The target was a bacteriocin from Eubacteriales: MNGMEKMTKKEMEMVTGGKCNSDYGYFFCCPANADDMVATIKNLMNSGQKDKASRYIQFCYEVCGY

The starting antibody Fv, with its heavy chain (HC) and light chain (LC) each numbered sequentially, was: VH: QVQLVESGGGLVKPGGSLRLSCAASGFTLSDVSTSWVRQAPGKGLEWVGRIRSKTFGGTTDYAAPVKGRFTFSRDDSKNTLYLQMSSLKTEDTALYYCTTKGIISGDRITLSQYWGQGTLVTVSS VL: DIQMTQSPSSLSASVGDRVTITCRASQSIGSSLNWYQQKPGKAPKFLIYAARYLAGGVPSRFRGSGSGTDFTLTISSLQPEDFATYYCQQTKSVPLTFGQGTKVEIK

Folding the sequences together gives this model.
């Protein structure tokens, strides 16, 4: 483990300074910037998680202002 | 194949009402955010408002010039978004587009935004 | 509300020219900016999202840059099909306002 212990929604928002939300069983936080957003989408797609990627994209648009 | 088709435009007198439709095919409309954008003849694009996906509560936002006069609604069984317009003014004369974004295409990240062809609303006495 | 100001309002250029269009926000919007291309009689075409990422099918001669309040769209070598009106739109907060447009015309 490289320090990826569980954090609460409030702790993640304090650390990232961004909004976080749940979407039907997924927990997302707004990316720090557009580069992080694109990297996250690519990682989800490359790991075969197309449903999670699709929901993350809508979260970025509807919550994070992208 | 993804498609958006607007309809319901026409000629209406000031103070009148009109309902526009935006029918979607090739995807589920309630899964995405959808906006209405209008363009007066010879002018630029103007954001009218949006309805969020069902996932994020289907909440609506309107531009100030139309707030209180325009109402969005969605009929999931028909995969269709409606724009109810009332108290129409001559400055509402425009081509009205619906548009959605955030659809993944195939195995690659192809972030897209789809637009209909628009439906013309003319408010004139 | 966040106002978006494009410049120039219009420009004339030749095929092969490098074209730069600017868009300025009245307050910081980070990278929350889209670009659109529109030809007469057609719906707008999605060109760039998040300030600098090309939408699907957009040729690599298009480039977006900037963050905060100042943004540019650059066409590195103008092609005949690029004569159109270009719009920026901020996506940071509602109302999701457009710039007034920049018309690119053949010289």
């Amino acid at each position: 483990m490289n320090g990826m212990e569980k954090m609460t929604k409030k702790e993640m928002e304090m650390v990232t300074g961004g909004k976080c939300n749940s979407d039907y069983g997924y927990f997302f936080c707004c990316p720090a910037n557009a580069d992080d957003m694109v990297a996250t989408i690519k990682n989800l797609m490359n790991s075969g998680q197309k449903d999670k990627a699709s929901r993350y994209i809508q979260f970025c648009y509807e919550v994070c202002g992208y | 194949q993804v498609q958006l088709v607007e309809s319901g435009g026409g000629l209406v007198k000031p103070g009148g009402s009109l309902r526009l439709s935006c029918a979607a095919s090739g995807f589920t409309l309630s899964d995405v955010s959808t906006s209405w954008v209008r363009q007066a003849p010879g002018k630029g694009l103007e954001w009218v408002g949006r309805i969020r996906s069902k996932t994020f509560g289907g909440t609506t936002d309107y531009a100030a010039p139309v707030k209180g006069r325009f109402t969005f609604s969605r009929d999931d069984s028909k995969n269709t978004l409606y724009l109810q317009m009332s108290s129409l003014k001559t400055e509402d004369t425009a081509l009205y587009y619906c548009t959605t974004k955030g659809i993944i295409s195939g195995d690659r990240i192809t972030l897209s935004q789809y637009w209909g062809q628009g439906t013309l609303v003319t408010v004139s006495s | 509300d966040i106002q978006m100001t494009q410049s120039p309002s219009s420009l004339s250029a030749s095929v092969g020219d490098r074209v730069t269009i600017t868009c300025r926000a009245s307050q910081s919007i980070g990278s929350s900016l889209n670009w659109y291309q529109q030809k007469p009689g057609k719906a707008p075409k999605f060109l760039i999202y998040a300030a600098r990422y090309l939408a699907g099918g957009v040729p690599s001669r298009f480039r977006g840059s900037g963050s905060g309040t100042d943004f540019t769209l650059t066409i590195s070598s103008l092609q005949p099909e690029d004569f159109a009106t270009y719009y920026c739109q901020q996506t940071k907060s509602v109302p999701l306002t457009f710039g007034q447009g920049t018309k690119v015309e053949i010289k």

Every structure and every effect on binding described here came from computation rather than experiment.

## Mutant 1: HC 102 and 106

With HC G102K+G106K applied, predicted binding was essentially maintained. Both glycines lay in CDR-H3, where G102 had grazed target I57, Q58 and Y61, and G106 target M45 and K50. Neither lysine found a steady partner. HC I104 slipped off target M45 and A53, while HC I103 gained target I57. The loop apparently accommodated the long side chains without profiting from them, and the starting design remained the baseline.

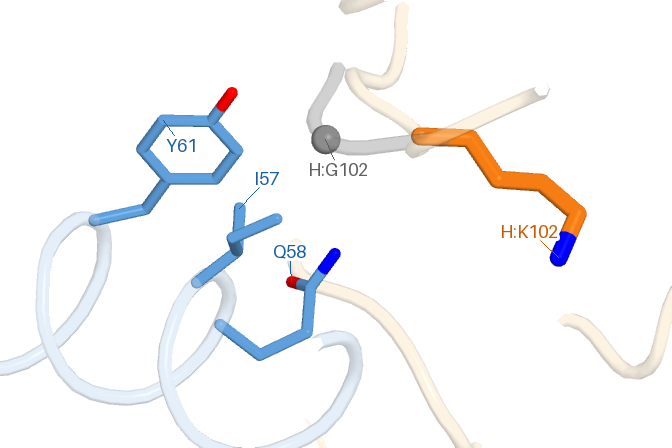
HC G102K near target I57, Q58 and Y61, with the old side chain in gray, the new one in orange and target residues in blue. These views use one predicted model apiece and draw its polar contacts as dashes; only those that persist from model to model count as bonds in the text.

## Mutant 2: HC 104 and 109

Owing to HC I104R+I109T, the modelled complex weakened greatly. These CDR-H3 isoleucines had covered a largely nonpolar helical surface, I104 lying against target M45, A53, S54 and I57, and I109 against target I41, K42 and M45. The mutant could not be placed reliably on the target and was discarded. Adding charge and polarity over this patch may have been costly, but the two effects could not be separated.

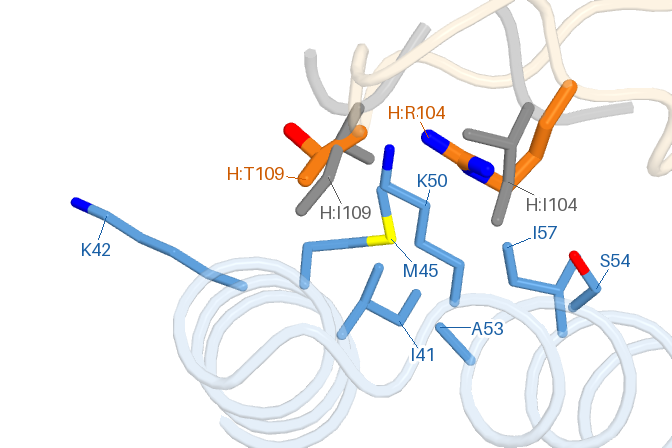
HC I104R+I109T with target I41, K42, M45, K50, A53, S54 and I57.

## Mutant 3: HC 104 and LC 31

The HC I104L+LC S31E mutant, modelled with the target, was seemingly a far weaker binder. Leucine kept the nonpolar character of HC I104 but moved its branch point, which could have altered the fit against target M45 and I57. LC S31, in CDR-L1, had made no lasting contact. With no trustworthy binding geometry to inspect, the loss went unexplained, and the baseline stood.

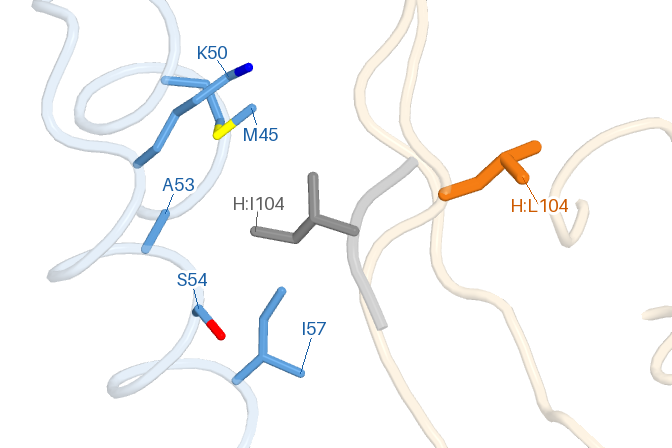
HC I104L with target M45, K50, A53, S54 and I57.

## Mutant 4: HC 32 and LC 53

With HC V32I+LC Y53Q applied, predicted binding was sharply reduced. HC V32, in CDR-H1, had rested on target Q58. LC Y53, in CDR-L2, had lain across target A34, D35 and V38 while hydrogen-bonding to D35. Glutamine can donate a hydrogen bond but lacks the ring's broad surface, a plausible cost. However, the mutant's position was uncertain and the larger HC I32 might also have contributed. Neither change was kept.

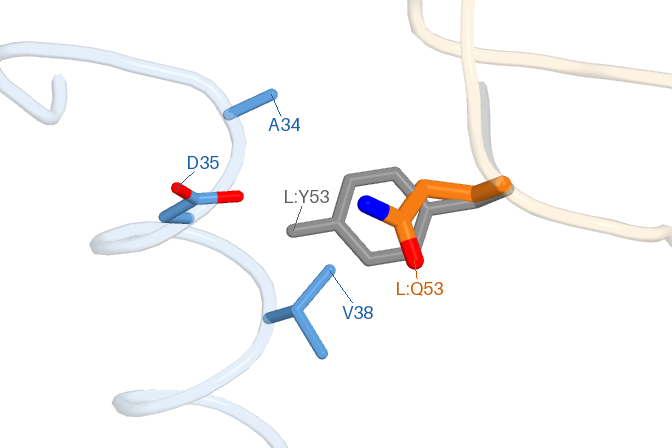
LC Y53Q with target A34, D35 and V38, the mutant superimposed on the baseline's pose.

## Mutant 5: HC 109 and LC 32

Owing to HC I109M+LC S32E, the complex was predicted to weaken severely, and no dependable model of it emerged. Methionine offered a flexible, still nonpolar replacement beside target I41, K42 and M45. In CDR-L1, S32 had hydrogen-bonded to the backbone of target G65. Glutamate is longer and its charged carboxylate cannot donate a hydrogen bond, so it may have suited that site poorly, though it was not tested alone. The baseline was unchanged.

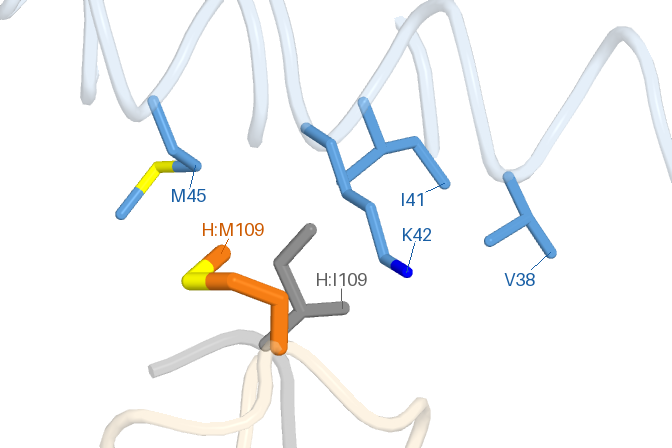
HC I109M with target V38, I41, K42 and M45.

## Mutant 6: LC 31 and 49

The LC S31T+Y49R mutant was seemingly a weaker binder in the model. LC T31 only brushed target N33, A34 and Y66. The framework residue LC Y49 had packed against target M37, whereas arginine lay against target Y61. Meanwhile target Q58 lost its packing with HC V32 and its hydrogen bonds to the backbones of HC S33 and K101. The light-chain changes thus appeared to disturb the heavy chain's hold, and they were dropped.

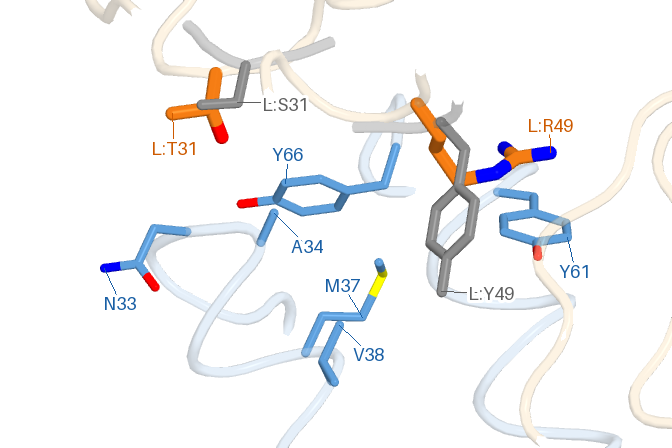
LC S31T+Y49R with target N33, A34, M37, V38, Y61 and Y66.

## Mutant 7: HC 102 and 104

With HC G102A+I104P applied, computed binding stayed about the same. HC A102 just reached target Q58, and P104 gave up the isoleucine's packing on target M45, A53, S54 and I57. HC F56 also left target Q58. The contacts did not explain why these losses cost so little, although alanine and proline both restrict backbone motion and might have steadied CDR-H3. The baseline was retained.

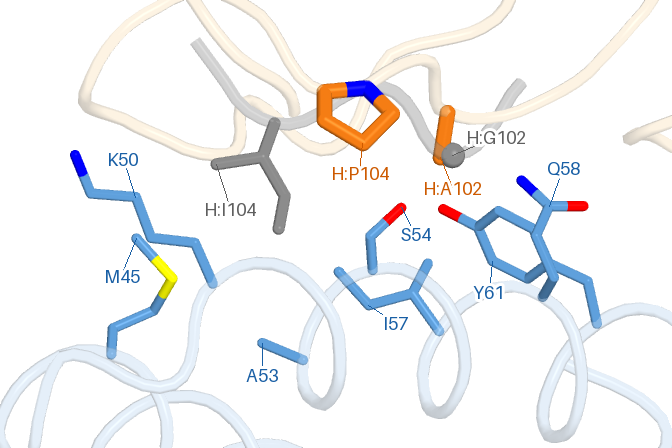
HC G102A+I104P with target M45, K50, A53, S54, I57, Q58 and Y61.

## Mutant 8: HC 55 and 109

Owing to HC T55A+I109F, the modelled complex strengthened. In CDR-H2, T55 had touched target loop residues D23 and Y24, and the smaller alanine kept only Y24. Neighbouring HC F56 gained target Y24 while leaving Q58, F59 and E62. HC F109 merely skimmed target M45, where isoleucine had packed on I41, K42 and M45. These contacts offered no clear reason for the gain, and neither change could be credited alone. Both entered the new baseline.

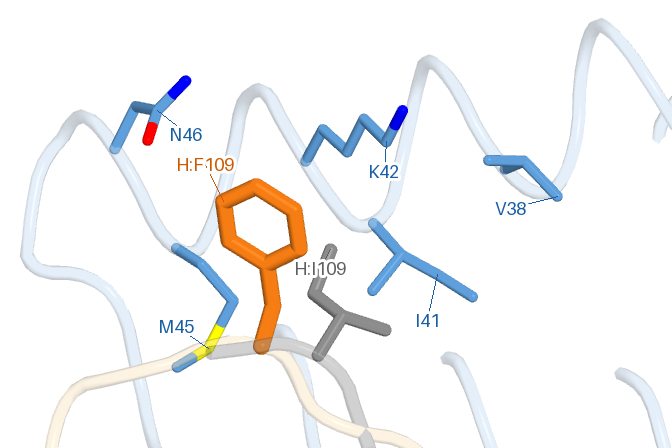
HC I109F with target V38, I41, K42, M45 and N46.

## Mutant 9: HC 109 and LC 53

The HC F109R+LC Y53V mutant was seemingly a much weaker binder, with no convincing modelled arrangement on the target. Arginine brought positive charge to a position near target M45 and K42, where repulsion from the lysine was possible. Valine removed both the ring and the hydroxyl with which LC Y53 had engaged target A34, D35 and V38. Either could have been responsible, and both were rejected.

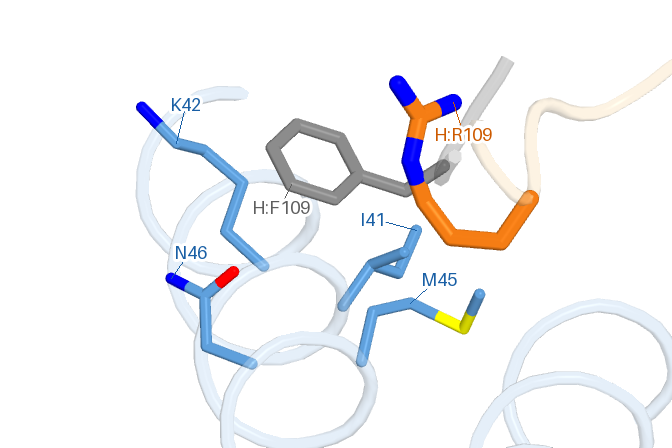
HC F109R with target I41, K42, M45 and N46.

## Mutant 10: HC 104

With HC I104K applied, predicted binding was reduced. Lysine kept none of the isoleucine's packing on target M45, A53, S54 and I57. HC I103 picked up target S54, and HC F56 regained target F59 and E62, without making up the difference. Since proline had also shed this packing in a mutant that held level, lost contact was probably only part of the cause. Positive charge near a nonpolar patch and target K50 may have added a penalty. The baseline kept I104.

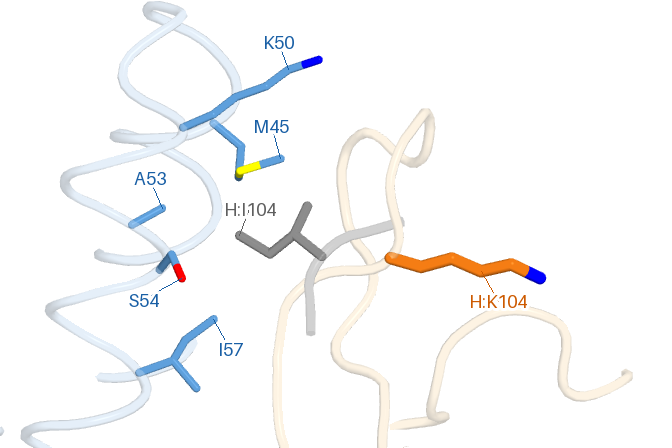
HC I104K with target M45, K50, A53, S54 and I57.

## Mutant 11: HC 102 and LC 49

Owing to HC G102K+LC Y49G, the predicted complex weakened greatly. HC K102 again found no stable partner, and glycine removed the LC ring that had rested on target M37. The backbone hydrogen bond from HC K101 to target Q58 disappeared, as did HC I104's contact with target S54. HC G102K had been tolerated in mutant 1, so suspicion fell mainly on LC Y49G. Both replacements of this tyrosine had accompanied a looser hold on target Q58, suggesting a supporting role. The baseline stood.

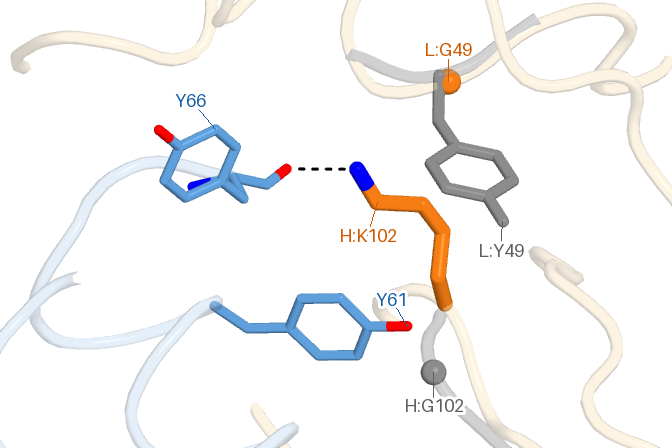
HC G102K+LC Y49G with target Y61 and Y66, the baseline binder superimposed on the mutant's pose.

## Mutant 12: LC 50

The LC A50L mutant, modelled with the target, was seemingly a stronger binder. This CDR-L2 alanine had scarcely reached target A34, M37 and Y66, whereas leucine packed against them all, and LC S32 also settled against target Y66. In exchange, LC Y49 left target M37, LC Y53 left target A34, and LC T91 lost its hydrogen bond to the target G65 backbone. HC F56 recovered target F59 and E62. The larger nonpolar side chain probably filled space that alanine had left open, and this mutant became the baseline.

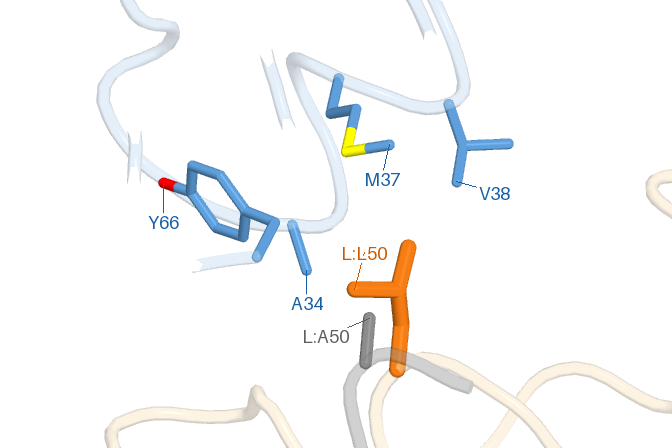
LC A50L with target A34, M37, V38 and Y66.

## Mutant 13: HC 56 and 101

With HC F56Y+K101H applied, predicted binding was enhanced. In CDR-H2, F56 had contacted target D23, Q58, F59, E62 and V63, while tyrosine lay against Y24, E62 and V63. In CDR-H3, histidine preserved the lysine's packing on target Y61, and the backbone hydrogen bond to target Q58 passed from HC 101 to HC G102. Polar rings may have suited these mixed aromatic and polar surroundings, but their separate contributions were unknown. Both were carried into the baseline.

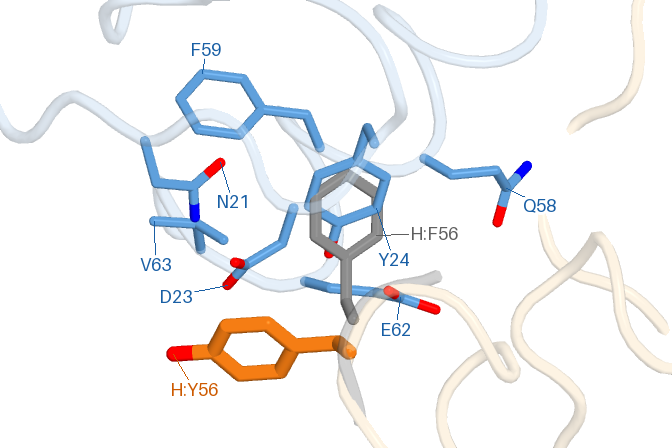
HC F56Y with target N21, D23, Y24, Q58, F59, E62 and V63.

## Mutant 14: HC 109

Owing to HC F109T, contacts shifted, but the complex was predicted to hold about as well as before. In this baseline the phenylalanine packed on target I41 and K42, and threonine instead met K42 and M45. HC R52 lost its hydrogen bond to the target E62 backbone, and HC I104 left target A53. A large ring was apparently dispensable here, which also hinted that HC I104R had been the greater liability in mutant 2. The baseline kept F109.

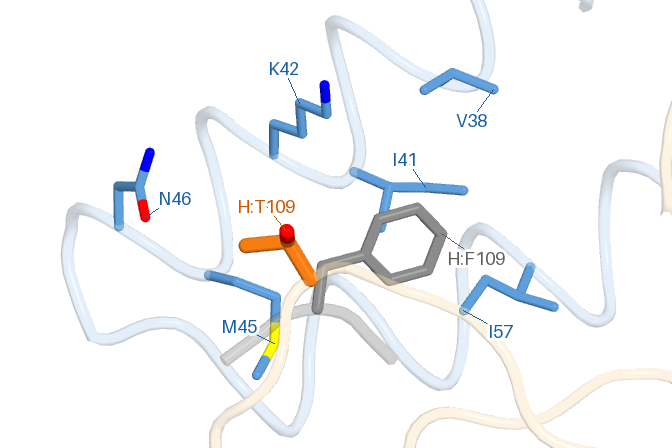
HC F109T with target V38, I41, K42, M45, N46 and I57.

## Mutant 15: HC 52 and 109

The HC R52L+F109T mutant was seemingly a far weaker binder, and modelling could not settle its position on the target. Because HC F109T alone had been neutral, the loss pointed to HC R52L, at least alongside threonine. This CDR-H2 arginine had packed against target E62 and hydrogen-bonded to its backbone. Mutant 14 had tolerated losing that bond, so the arginine's packing or its positive charge near the glutamate probably mattered more. Neither change was kept.

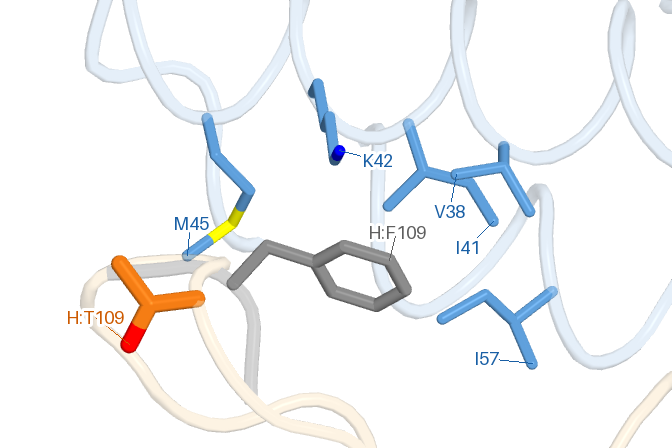
HC F109T with target V38, I41, K42, M45 and I57, the mutant superimposed on the baseline's pose.

## The final design

Mutant 13 was the best design, combining HC T55A+F56Y+K101H+I109F with LC A50L. Its interface was modelled with confidence, and it was predicted to bind far better than the starting Fv.

Its sequence was: VH: QVQLVESGGGLVKPGGSLRLSCAASGFTLSDVSTSWVRQAPGKGLEWVGRIRSKAYGGTTDYAAPVKGRFTFSRDDSKNTLYLQMSSLKTEDTALYYCTTHGIISGDRFTLSQYWGQGTLVTVSS VL: DIQMTQSPSSLSASVGDRVTITCRASQSIGSSLNWYQQKPGKAPKFLIYLARYLAGGVPSRFRGSGSGTDFTLTISSLQPEDFATYYCQQTKSVPLTFGQGTKVEIK

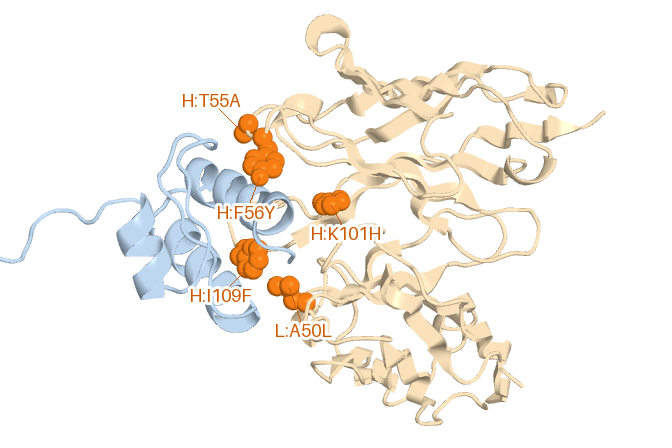
The final complex, with the target in pale blue, the binder in pale orange and side chains that differ from the start as orange spheres.

## What the target favored

The predictions favored a polar hold on target Q58 and E62, supplied by backbone hydrogen bonds from HC S33 and G102 to Q58, and by HC R52 and S53 at E62. Beside it, the favored design placed rings at HC 56 and 101, against target Y24 and Y61 respectively, with a small residue at HC 55, although these changes were tested only in pairs.

Nonpolar side chains suited the rest of the helical surface. The clearest single predicted gain came from leucine at LC 50, against target A34, M37 and Y66. Isoleucine at HC 104 covered target M45, A53 and I57, while HC 109 accepted phenylalanine or threonine beside target K42. The light chain completed the interface with R52 forming a salt bridge to target D35, Y53 meeting D35 and V38, and S32 and T91 hydrogen-bonding to the backbones of target G65 and Y66.

The predictions disfavored positive charge at HC 104 and leucine in place of HC R52. On weaker evidence from paired changes, they also argued against replacing LC Y49 or Y53, putting glutamate at LC 31 or 32, or using leucine at HC 104 or arginine at HC 109.